# Shaping a nanobody against a peptidoglycan-binding domain

The target is a peptidoglycan-binding domain-containing protein from Actinomycetes, or possibly just one domain of it. The binder is a 114-residue nanobody, numbered sequentially along its chain. Every structure and outcome here reflects how a prediction model sees the interface, and none comes from the lab.

Target sequence: MAVSVAMLGSGLLGVATATPASAATPTCDWVGSYAGAWVPMHRGTSTVNCNMVQGTNSPAVQKLQYSMNLCYGENLSLDGDFGPATKAALIRTQRKAGTPADGQYGPNTRTAMYHQAINGGCTRVP

Starting design: QVQLVESGGGLVQAEGSLRLSCLVSGDVFSLSTVGWYRQAPGKQREFVARILVLGEINYADSVRGRFTISKDNSKKTLYLQMGSLQPEDTAVYYCRLLSLGEYWGQGTQVTVSS

The starting design meets the target with all three binding loops. In CDR1, Leu31 lies against the target's Gly120 and Gly121, while Thr33 hydrogen-bonds to the target backbone at Leu70. CDR2 covers the target's Cys71 to Gly73, along with Tyr114 and Cys122, and its Glu56 forms a salt bridge with the target's Lys96. CDR3 rests on the target helix bearing Tyr66, Asn69 and Leu70, and also reaches Gly120.

Each step swaps one or more binder residues in the current lead, meaning the best design so far.

Step 1. Leu54Ile, Leu98Val and Ser99Val go in together. Leu54 sits against the target's Cys71, Tyr114 and Cys122, Leu98 covers its Tyr66, Asn69 and Leu70, and the backbone of Ser99 bonds to that same tyrosine. Predicted binding after these swaps is much weaker, and the model cannot place the binder reliably. All three new side chains branch close to the backbone, which may fit poorly, but their effects cannot be separated here.

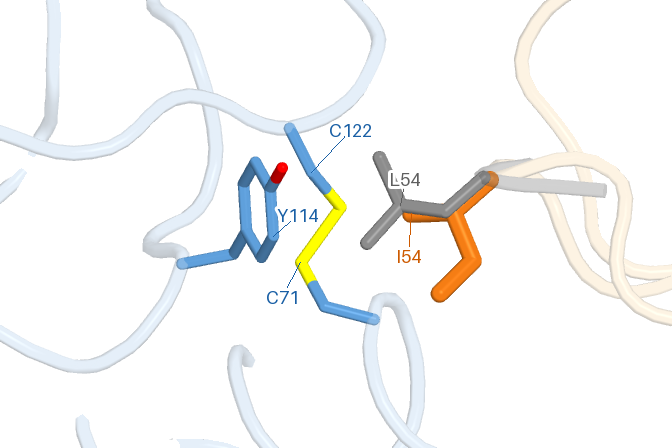
Leu54Ile beside the target's Cys71, Tyr114 and Cys122, with the old side chain in gray, the new one in orange and target residues in blue. Throughout, dashed lines are the polar contacts of just the one model drawn; the discussion ignores those that don't recur across predictions.

Step 2. Asn58Arg changes a CDR2 residue that has no lasting contact with the target. This variant's modelled binding is weaker than that of the current lead. No dependable pose emerges, so the contacts offer no explanation. One possibility is that a second arginine crowds or repels the binder's own Arg50.

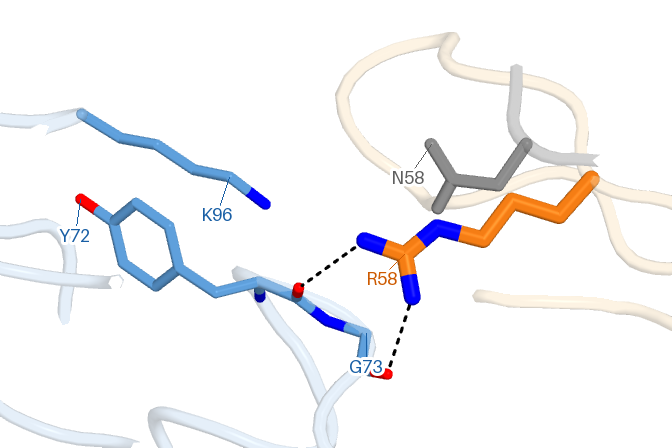
Asn58Arg with the target's Tyr72, Gly73 and Lys96.

Step 3. Thr33Pro replaces the CDR1 threonine that hydrogen-bonds to the backbone of the target's Leu70. It yields a binder predicted to grip far less firmly, with no settled position on the target. Proline has no hydroxyl to offer that bond, and its ring restricts the backbone, so both lost bonding and a distorted loop are plausible causes.

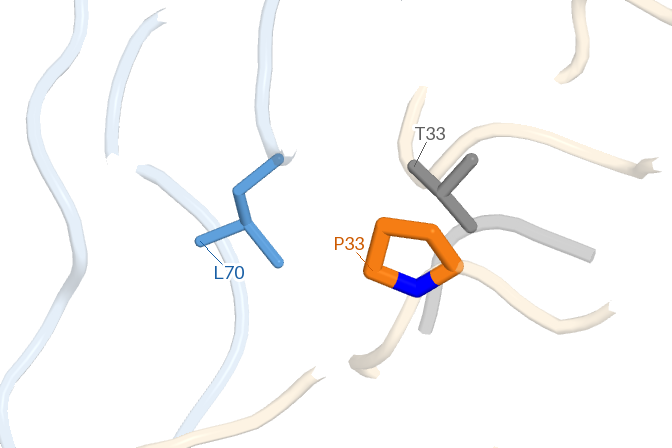
Thr33Pro next to the target's Leu70.

Step 4. Leu98Gly, Ser99Tyr and Gly101Val all alter CDR3. Leu98 lies on the target helix, while Ser99 and Gly101 bond to the target's Tyr66 through their backbones. The variant's computed affinity is much lower than the current lead's, and its placement is uncertain. Stripping away a hydrophobic contact while enlarging two small residues probably upsets the loop's fit, though no single swap can be blamed.

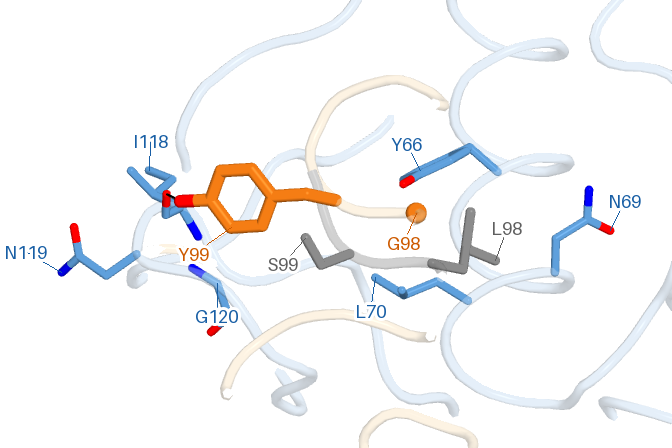
Ser99Tyr and Leu98Gly among the target's Tyr66, Asn69, Leu70 and Ile118 to Gly120.

Step 5. Leu31Lys, Arg50Lys and Asn58Arg are combined. Leu31 touches the target's Gly120 and pairs backbone to backbone with its Gly121, Arg50 leans on and bonds to the target's Gly73, and Asn58 has no steady partner. Predicted binding moves upward, and this variant becomes the current lead. Lys31 and Lys50 keep their predecessors' contacts, while Arg58 adds hydrogen bonds to the target backbone at Tyr72 and Gly73, despite the like charge of the target's Lys96 nearby. Since Asn58Arg alone fared worse, its setting evidently matters. Perhaps the slimmer Lys50 makes room for it, but the credit belongs to the trio.

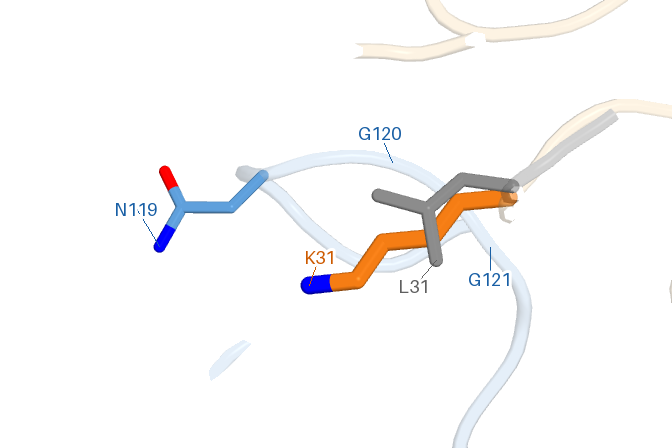
Leu31Lys alongside the target's Asn119, Gly120 and Gly121.

Step 6. Ser99Lys, Gly101Asn and Glu102Gln come next. In the current lead, the Ser99 backbone bonds to the target's Tyr66 and Gln116, the Gly101 backbone bonds to Tyr66, and Glu102 only grazes that tyrosine. Expected affinity after these swaps stands far below the current lead's, and no convincing pose appears. Larger side chains at 99 and 101 may hold the loop away from its partners, although the charge changes could also contribute.

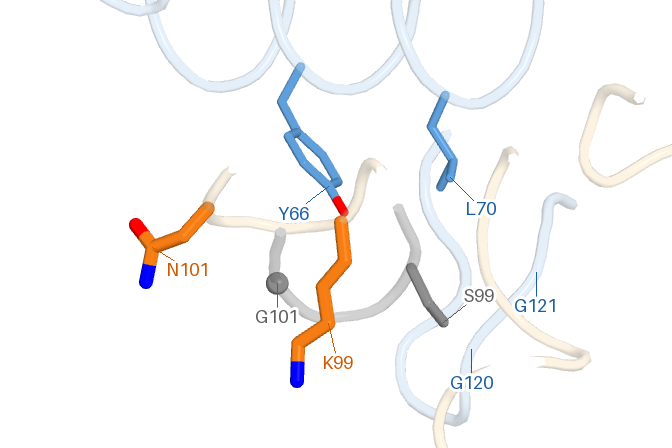
Ser99Lys and Gly101Asn with the target's Tyr66, Leu70, Gly120 and Gly121.

Step 7. Ser99Val is now tried alone, at the position whose backbone reaches the target's Tyr66 and Gln116. Modelled binding after the swap is much weaker, and the binder has no reliable placement. Even valine's modest extra bulk seems too much where the main chain must approach the target so closely.

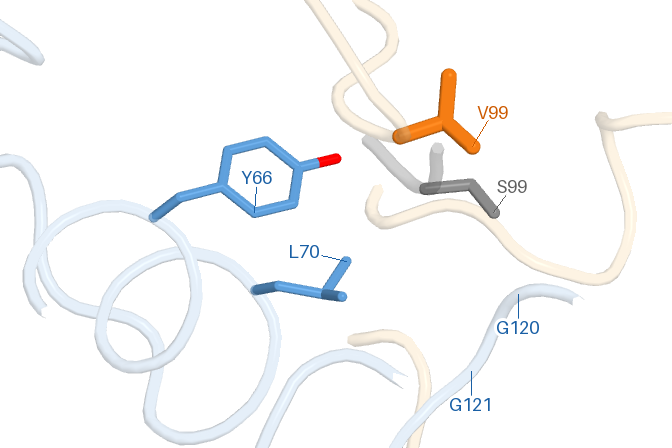
Ser99Val near the target's Tyr66, Leu70, Gly120 and Gly121.

Step 8. Leu100Lys replaces the CDR3 leucine resting on the target's Gly120. Here the predicted binding is weaker than that of the current lead. Lys100 makes a backbone hydrogen bond to the target's Tyr66, but the packing on Gly120 is gone. A flexible, charged side chain probably covers this surface less well than leucine does.

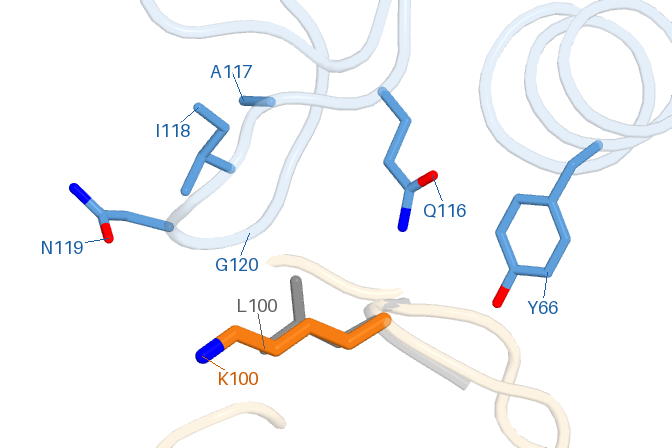
Leu100Lys with the target's Tyr66 and Gln116 to Gly120.

Step 9. Leu100Phe puts an aromatic ring in place of the same leucine over the target's Gly120. It yields a binder expected to grip less firmly than the current lead. Phe100 keeps that packing and adds a backbone bond to the target's Tyr66, so the contacts do not explain the decline. Taken with the lysine result, it suggests that leucine's shape matters as well as its hydrophobicity.

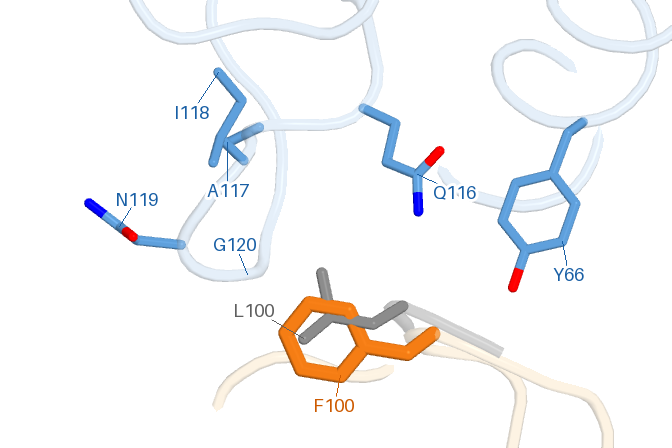
Leu100Phe with the target's Tyr66 and Gln116 to Gly120.

Step 10. Leu54Arg, Leu98Arg and Leu100Val change three leucines at once. These touch, respectively, the target's Cys71, Tyr114 and Cys122 patch, its Tyr66 helix and its Gly120. The variant's affinity appears far lower in the prediction, which finds no trustworthy pose. Pressing charged arginines onto largely nonpolar surfaces is a likely cost, though the shorter valine may share the blame.

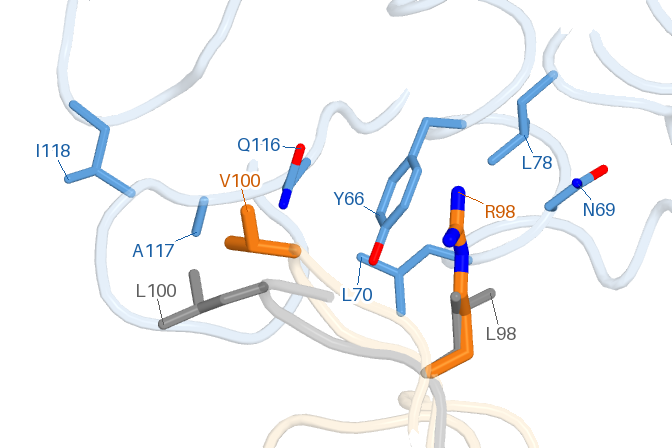
Leu100Val and Leu98Arg laid onto the earlier design's pose, with target residues including Tyr66, Asn69, Leu70 and Gln116.

Step 11. Ser99Tyr returns by itself, replacing the serine whose backbone bonds to the target's Tyr66 and Gln116. The direction of predicted binding is sharply downward, and the model does not settle on a pose. Tyrosine keeps a hydroxyl but carries it on a large ring. As with valine, lack of space is the simplest reading.

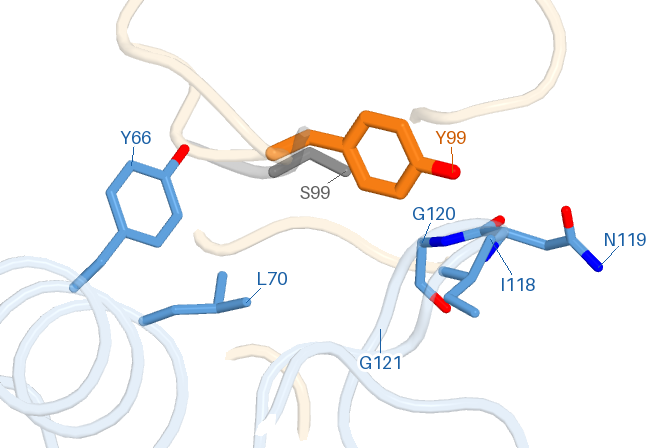
Ser99Tyr laid onto the earlier design's pose, with the target's Tyr66, Leu70 and Ile118 to Gly121.

Step 12. Val53Leu lengthens a CDR2 side chain that, in the current lead, nestles against the target's Leu70, Gly121 and Cys122. Computed affinity after the swap falls well below the current lead's, with the binder's position left in doubt. Both residues are hydrophobic, so the trouble is probably geometric: a niche that suits valine may not accept a longer, differently branched chain.

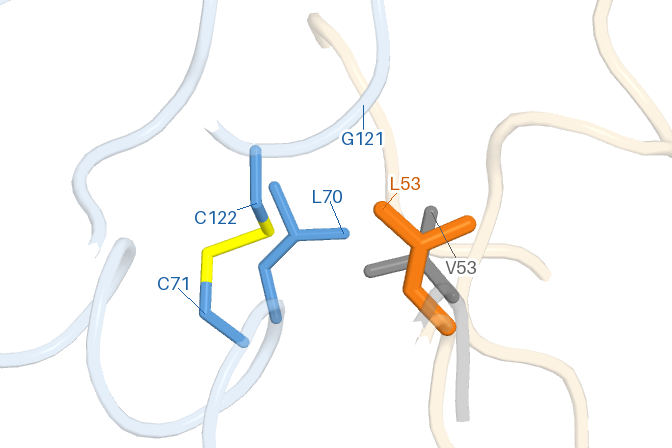
Val53Leu among the target's Leu70, Cys71, Gly121 and Cys122.

Step 13. Gly101Val adds a side chain where the binder's backbone bonds to the target's Tyr66. Predicted binding after this swap is much weaker. The bond survives, but other contacts shift: the binder's Leu100 moves from the target's Gly120 to Gln116, and its Leu54 loses the target's Cys71. Glycine may allow a loop shape that valine cannot adopt, with effects reaching as far as CDR2.

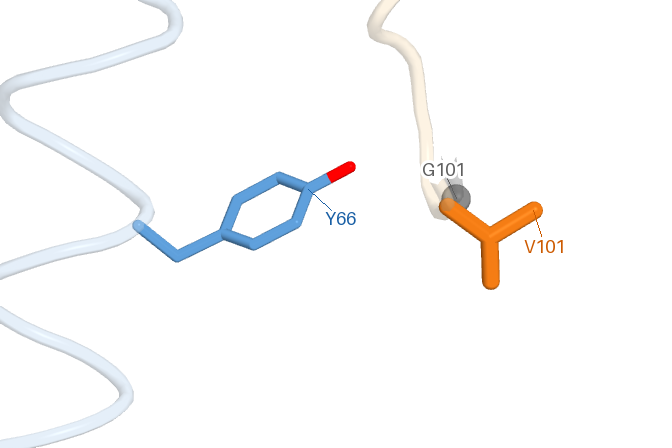
Gly101Val beside the target's Tyr66.

Step 14. Leu54Gly removes the side chain lying across the target's Cys71, Tyr114 and Cys122. The modelled binding of this variant is far weaker than that of the current lead, and no clear pose remains. Glycine would leave that nonpolar patch uncovered and loosen the loop, which suggests that Leu54 is an important anchor.

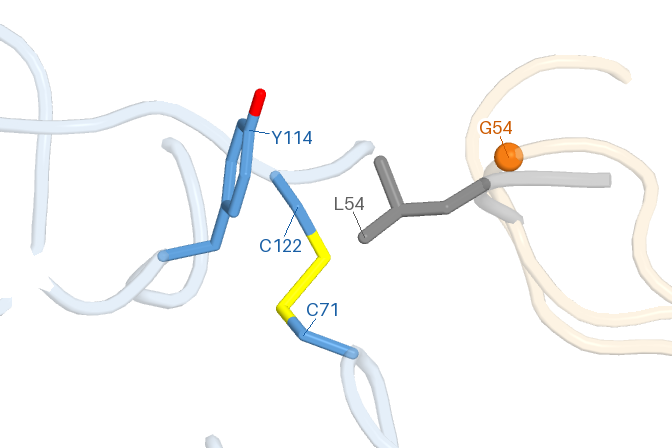
Leu54Gly laid onto the earlier design's pose, with the target's Cys71, Tyr114 and Cys122.

Step 15. Ser99Gly removes the side chain from the residue whose backbone bonds to the target's Tyr66 and Gln116. It yields a binder predicted to grip more firmly, which becomes the current lead. Gly99 keeps both bonds, although the neighbouring Leu100 no longer rests on the target's Gly120. Alongside the valine and tyrosine results, this suggests that the position works through its main chain and benefits from minimal bulk.

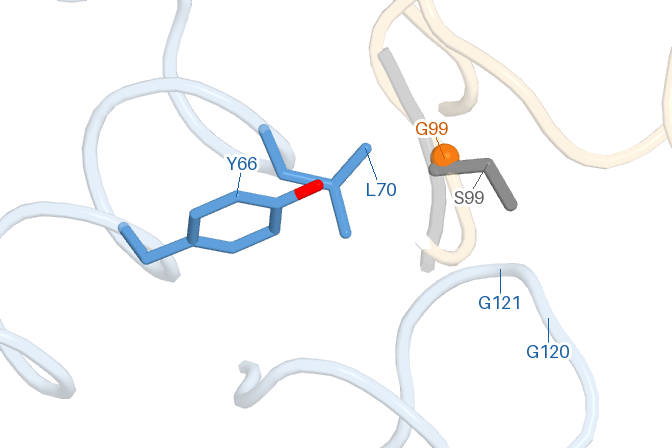
Ser99Gly near the target's Tyr66, Leu70, Gly120 and Gly121.

Step 16. Leu52Ile shifts the branch point of a CDR2 side chain touching the target's Tyr72 and Gly73. The variant's expected affinity is higher than the current lead's, so the swap is carried forward. Ile52 touches only Gly73, and the binder's Val53 loses contact with the target's Cys122. These losses do not account for the gain, though isoleucine's preference for an extended backbone might steady the loop.

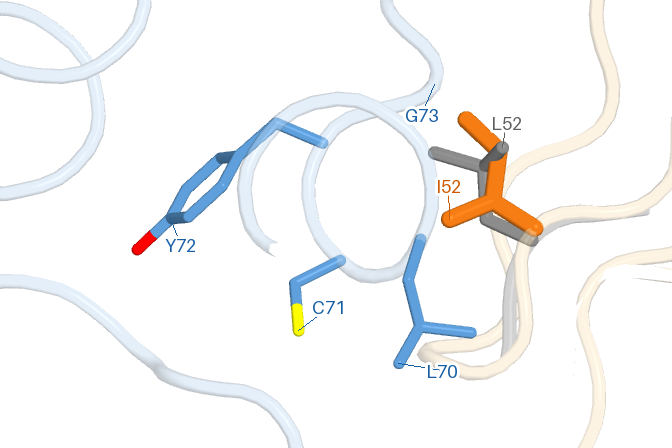
Leu52Ile along the target's Leu70 to Gly73.

Step 17. Leu54Ile makes the same exchange two positions along, on the leucine covering the target's Cys71, Tyr114 and Cys122. Predicted binding heads steeply downward. Ile54 still meets both cysteines but misses Tyr114, and the binder's Lys50 loses a hydrogen bond it now makes to the target's Asn75. Leucine branches farther from the backbone, which probably lets it span the whole patch in a way neither isoleucine nor glycine can.

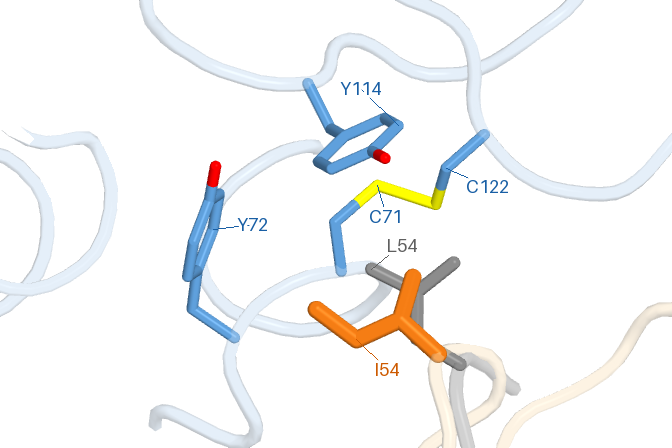
Leu54Ile with the target's Cys71, Tyr72, Tyr114 and Cys122.

Step 18. Lys50Met replaces a lysine that hydrogen-bonds to the target's Asn75 and to its backbone at Gly73. Computed affinity after the swap stands about level with that of the current lead, which stays in place with Lys50. Met50 gives up both bonds and simply lies against Gly73. A slender, flexible chain may matter more here than positive charge.

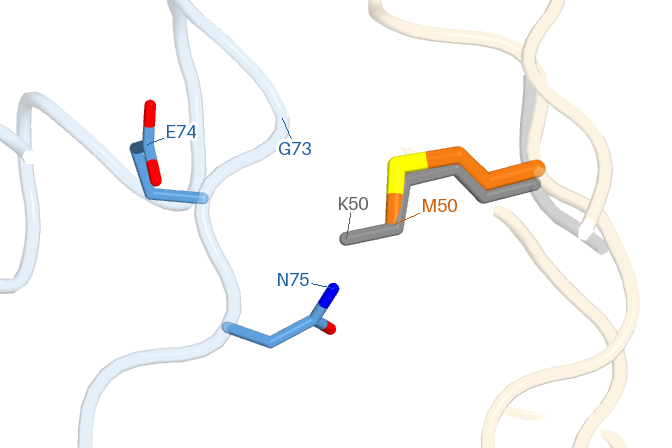
Lys50Met beside the target's Gly73, Glu74 and Asn75.

Step 19. Lys50Arg, Arg58Asn and Gly99Ser restore three starting residues. Lys50 bonds to the target's Gly73 and Asn75, Arg58 to its backbone at Tyr72 and Gly73, and Gly99 to its Tyr66 and Gln116. Predicted binding after these swaps is much weaker. Arg50 holds Gly73 but not Asn75, Asn58 has no steady contact, and Ser99 keeps only Tyr66. The binder's Ile52 and Val53 pick up the target's Cys71 and Cys122, respectively, but apparently cannot compensate. The result supports the three displaced residues as a group.

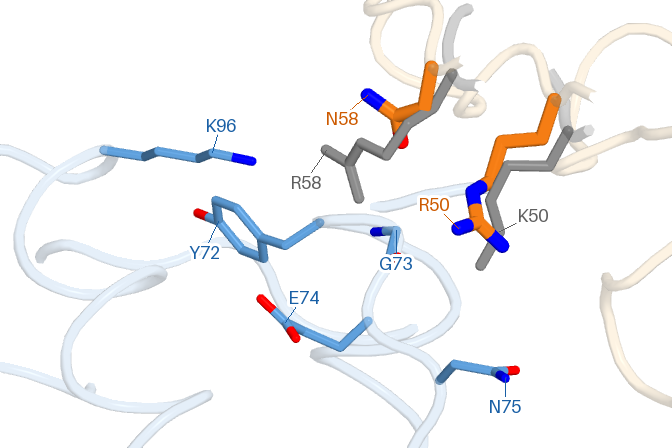
Lys50Arg and Arg58Asn with the target's Tyr72 to Asn75 and Lys96.

The best design overall is the one from step 16, carrying Leu31Lys, Arg50Lys, Leu52Ile, Asn58Arg and Ser99Gly. It is predicted to bind far better than the starting design, and the model is confident about its interface.

Final design: QVQLVESGGGLVQAEGSLRLSCLVSGDVFSKSTVGWYRQAPGKQREFVAKIIVLGEIRYADSVRGRFTISKDNSKKTLYLQMGSLQPEDTAVYYCRLLGLGEYWGQGTQVTVSS

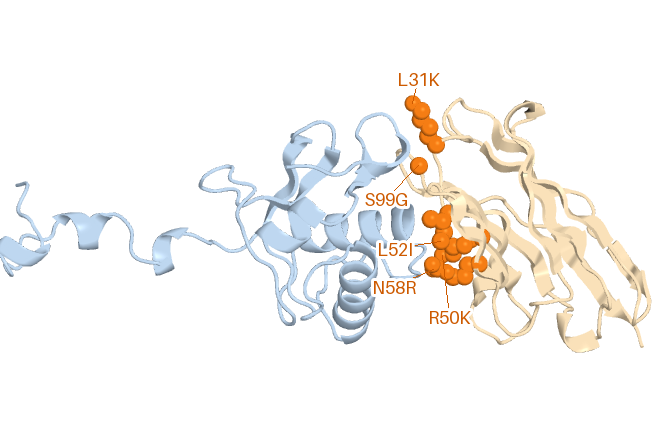
The whole final complex, with the target in pale blue, the binder in pale orange and side chains that differ from the start as orange spheres.

So what does this target want from a binder? The predictions favor closely fitted hydrophobic side chains: Leu54 across the target's Cys71, Tyr114 and Cys122, Val53 against its Leu70, and Ile52 on its Gly73. In CDR3, they favor leucine at 100, which ends up against the target's Asn119. Leu98 covers the target helix in every lead, though it is never changed alone. Glycines at 99 and 101 seem to let the binder's main chain reach the target's Tyr66 and Gln116.

Around that core, the favored design bonds to exposed target backbone, with Thr33 reaching Leu70, Lys31 pairing with Gly121, and Arg58 reaching Tyr72 and Gly73. Arg58 is favored only in designs that also have Lys31 and a slender residue at 50, either lysine or methionine. The binder's Glu56 salt bridge to the target's Lys96 and its framework Tyr37 bond to the target's Asn75 are present but untested.

The predictions argue against added bulk at binder positions 53, 99 and 101, proline at 33, lysine or phenylalanine at 100, and shrinking or reshaping Leu54. Even a conservative swap depends on its site: leucine to isoleucine improves predicted binding at 52 and sharply reduces it at 54.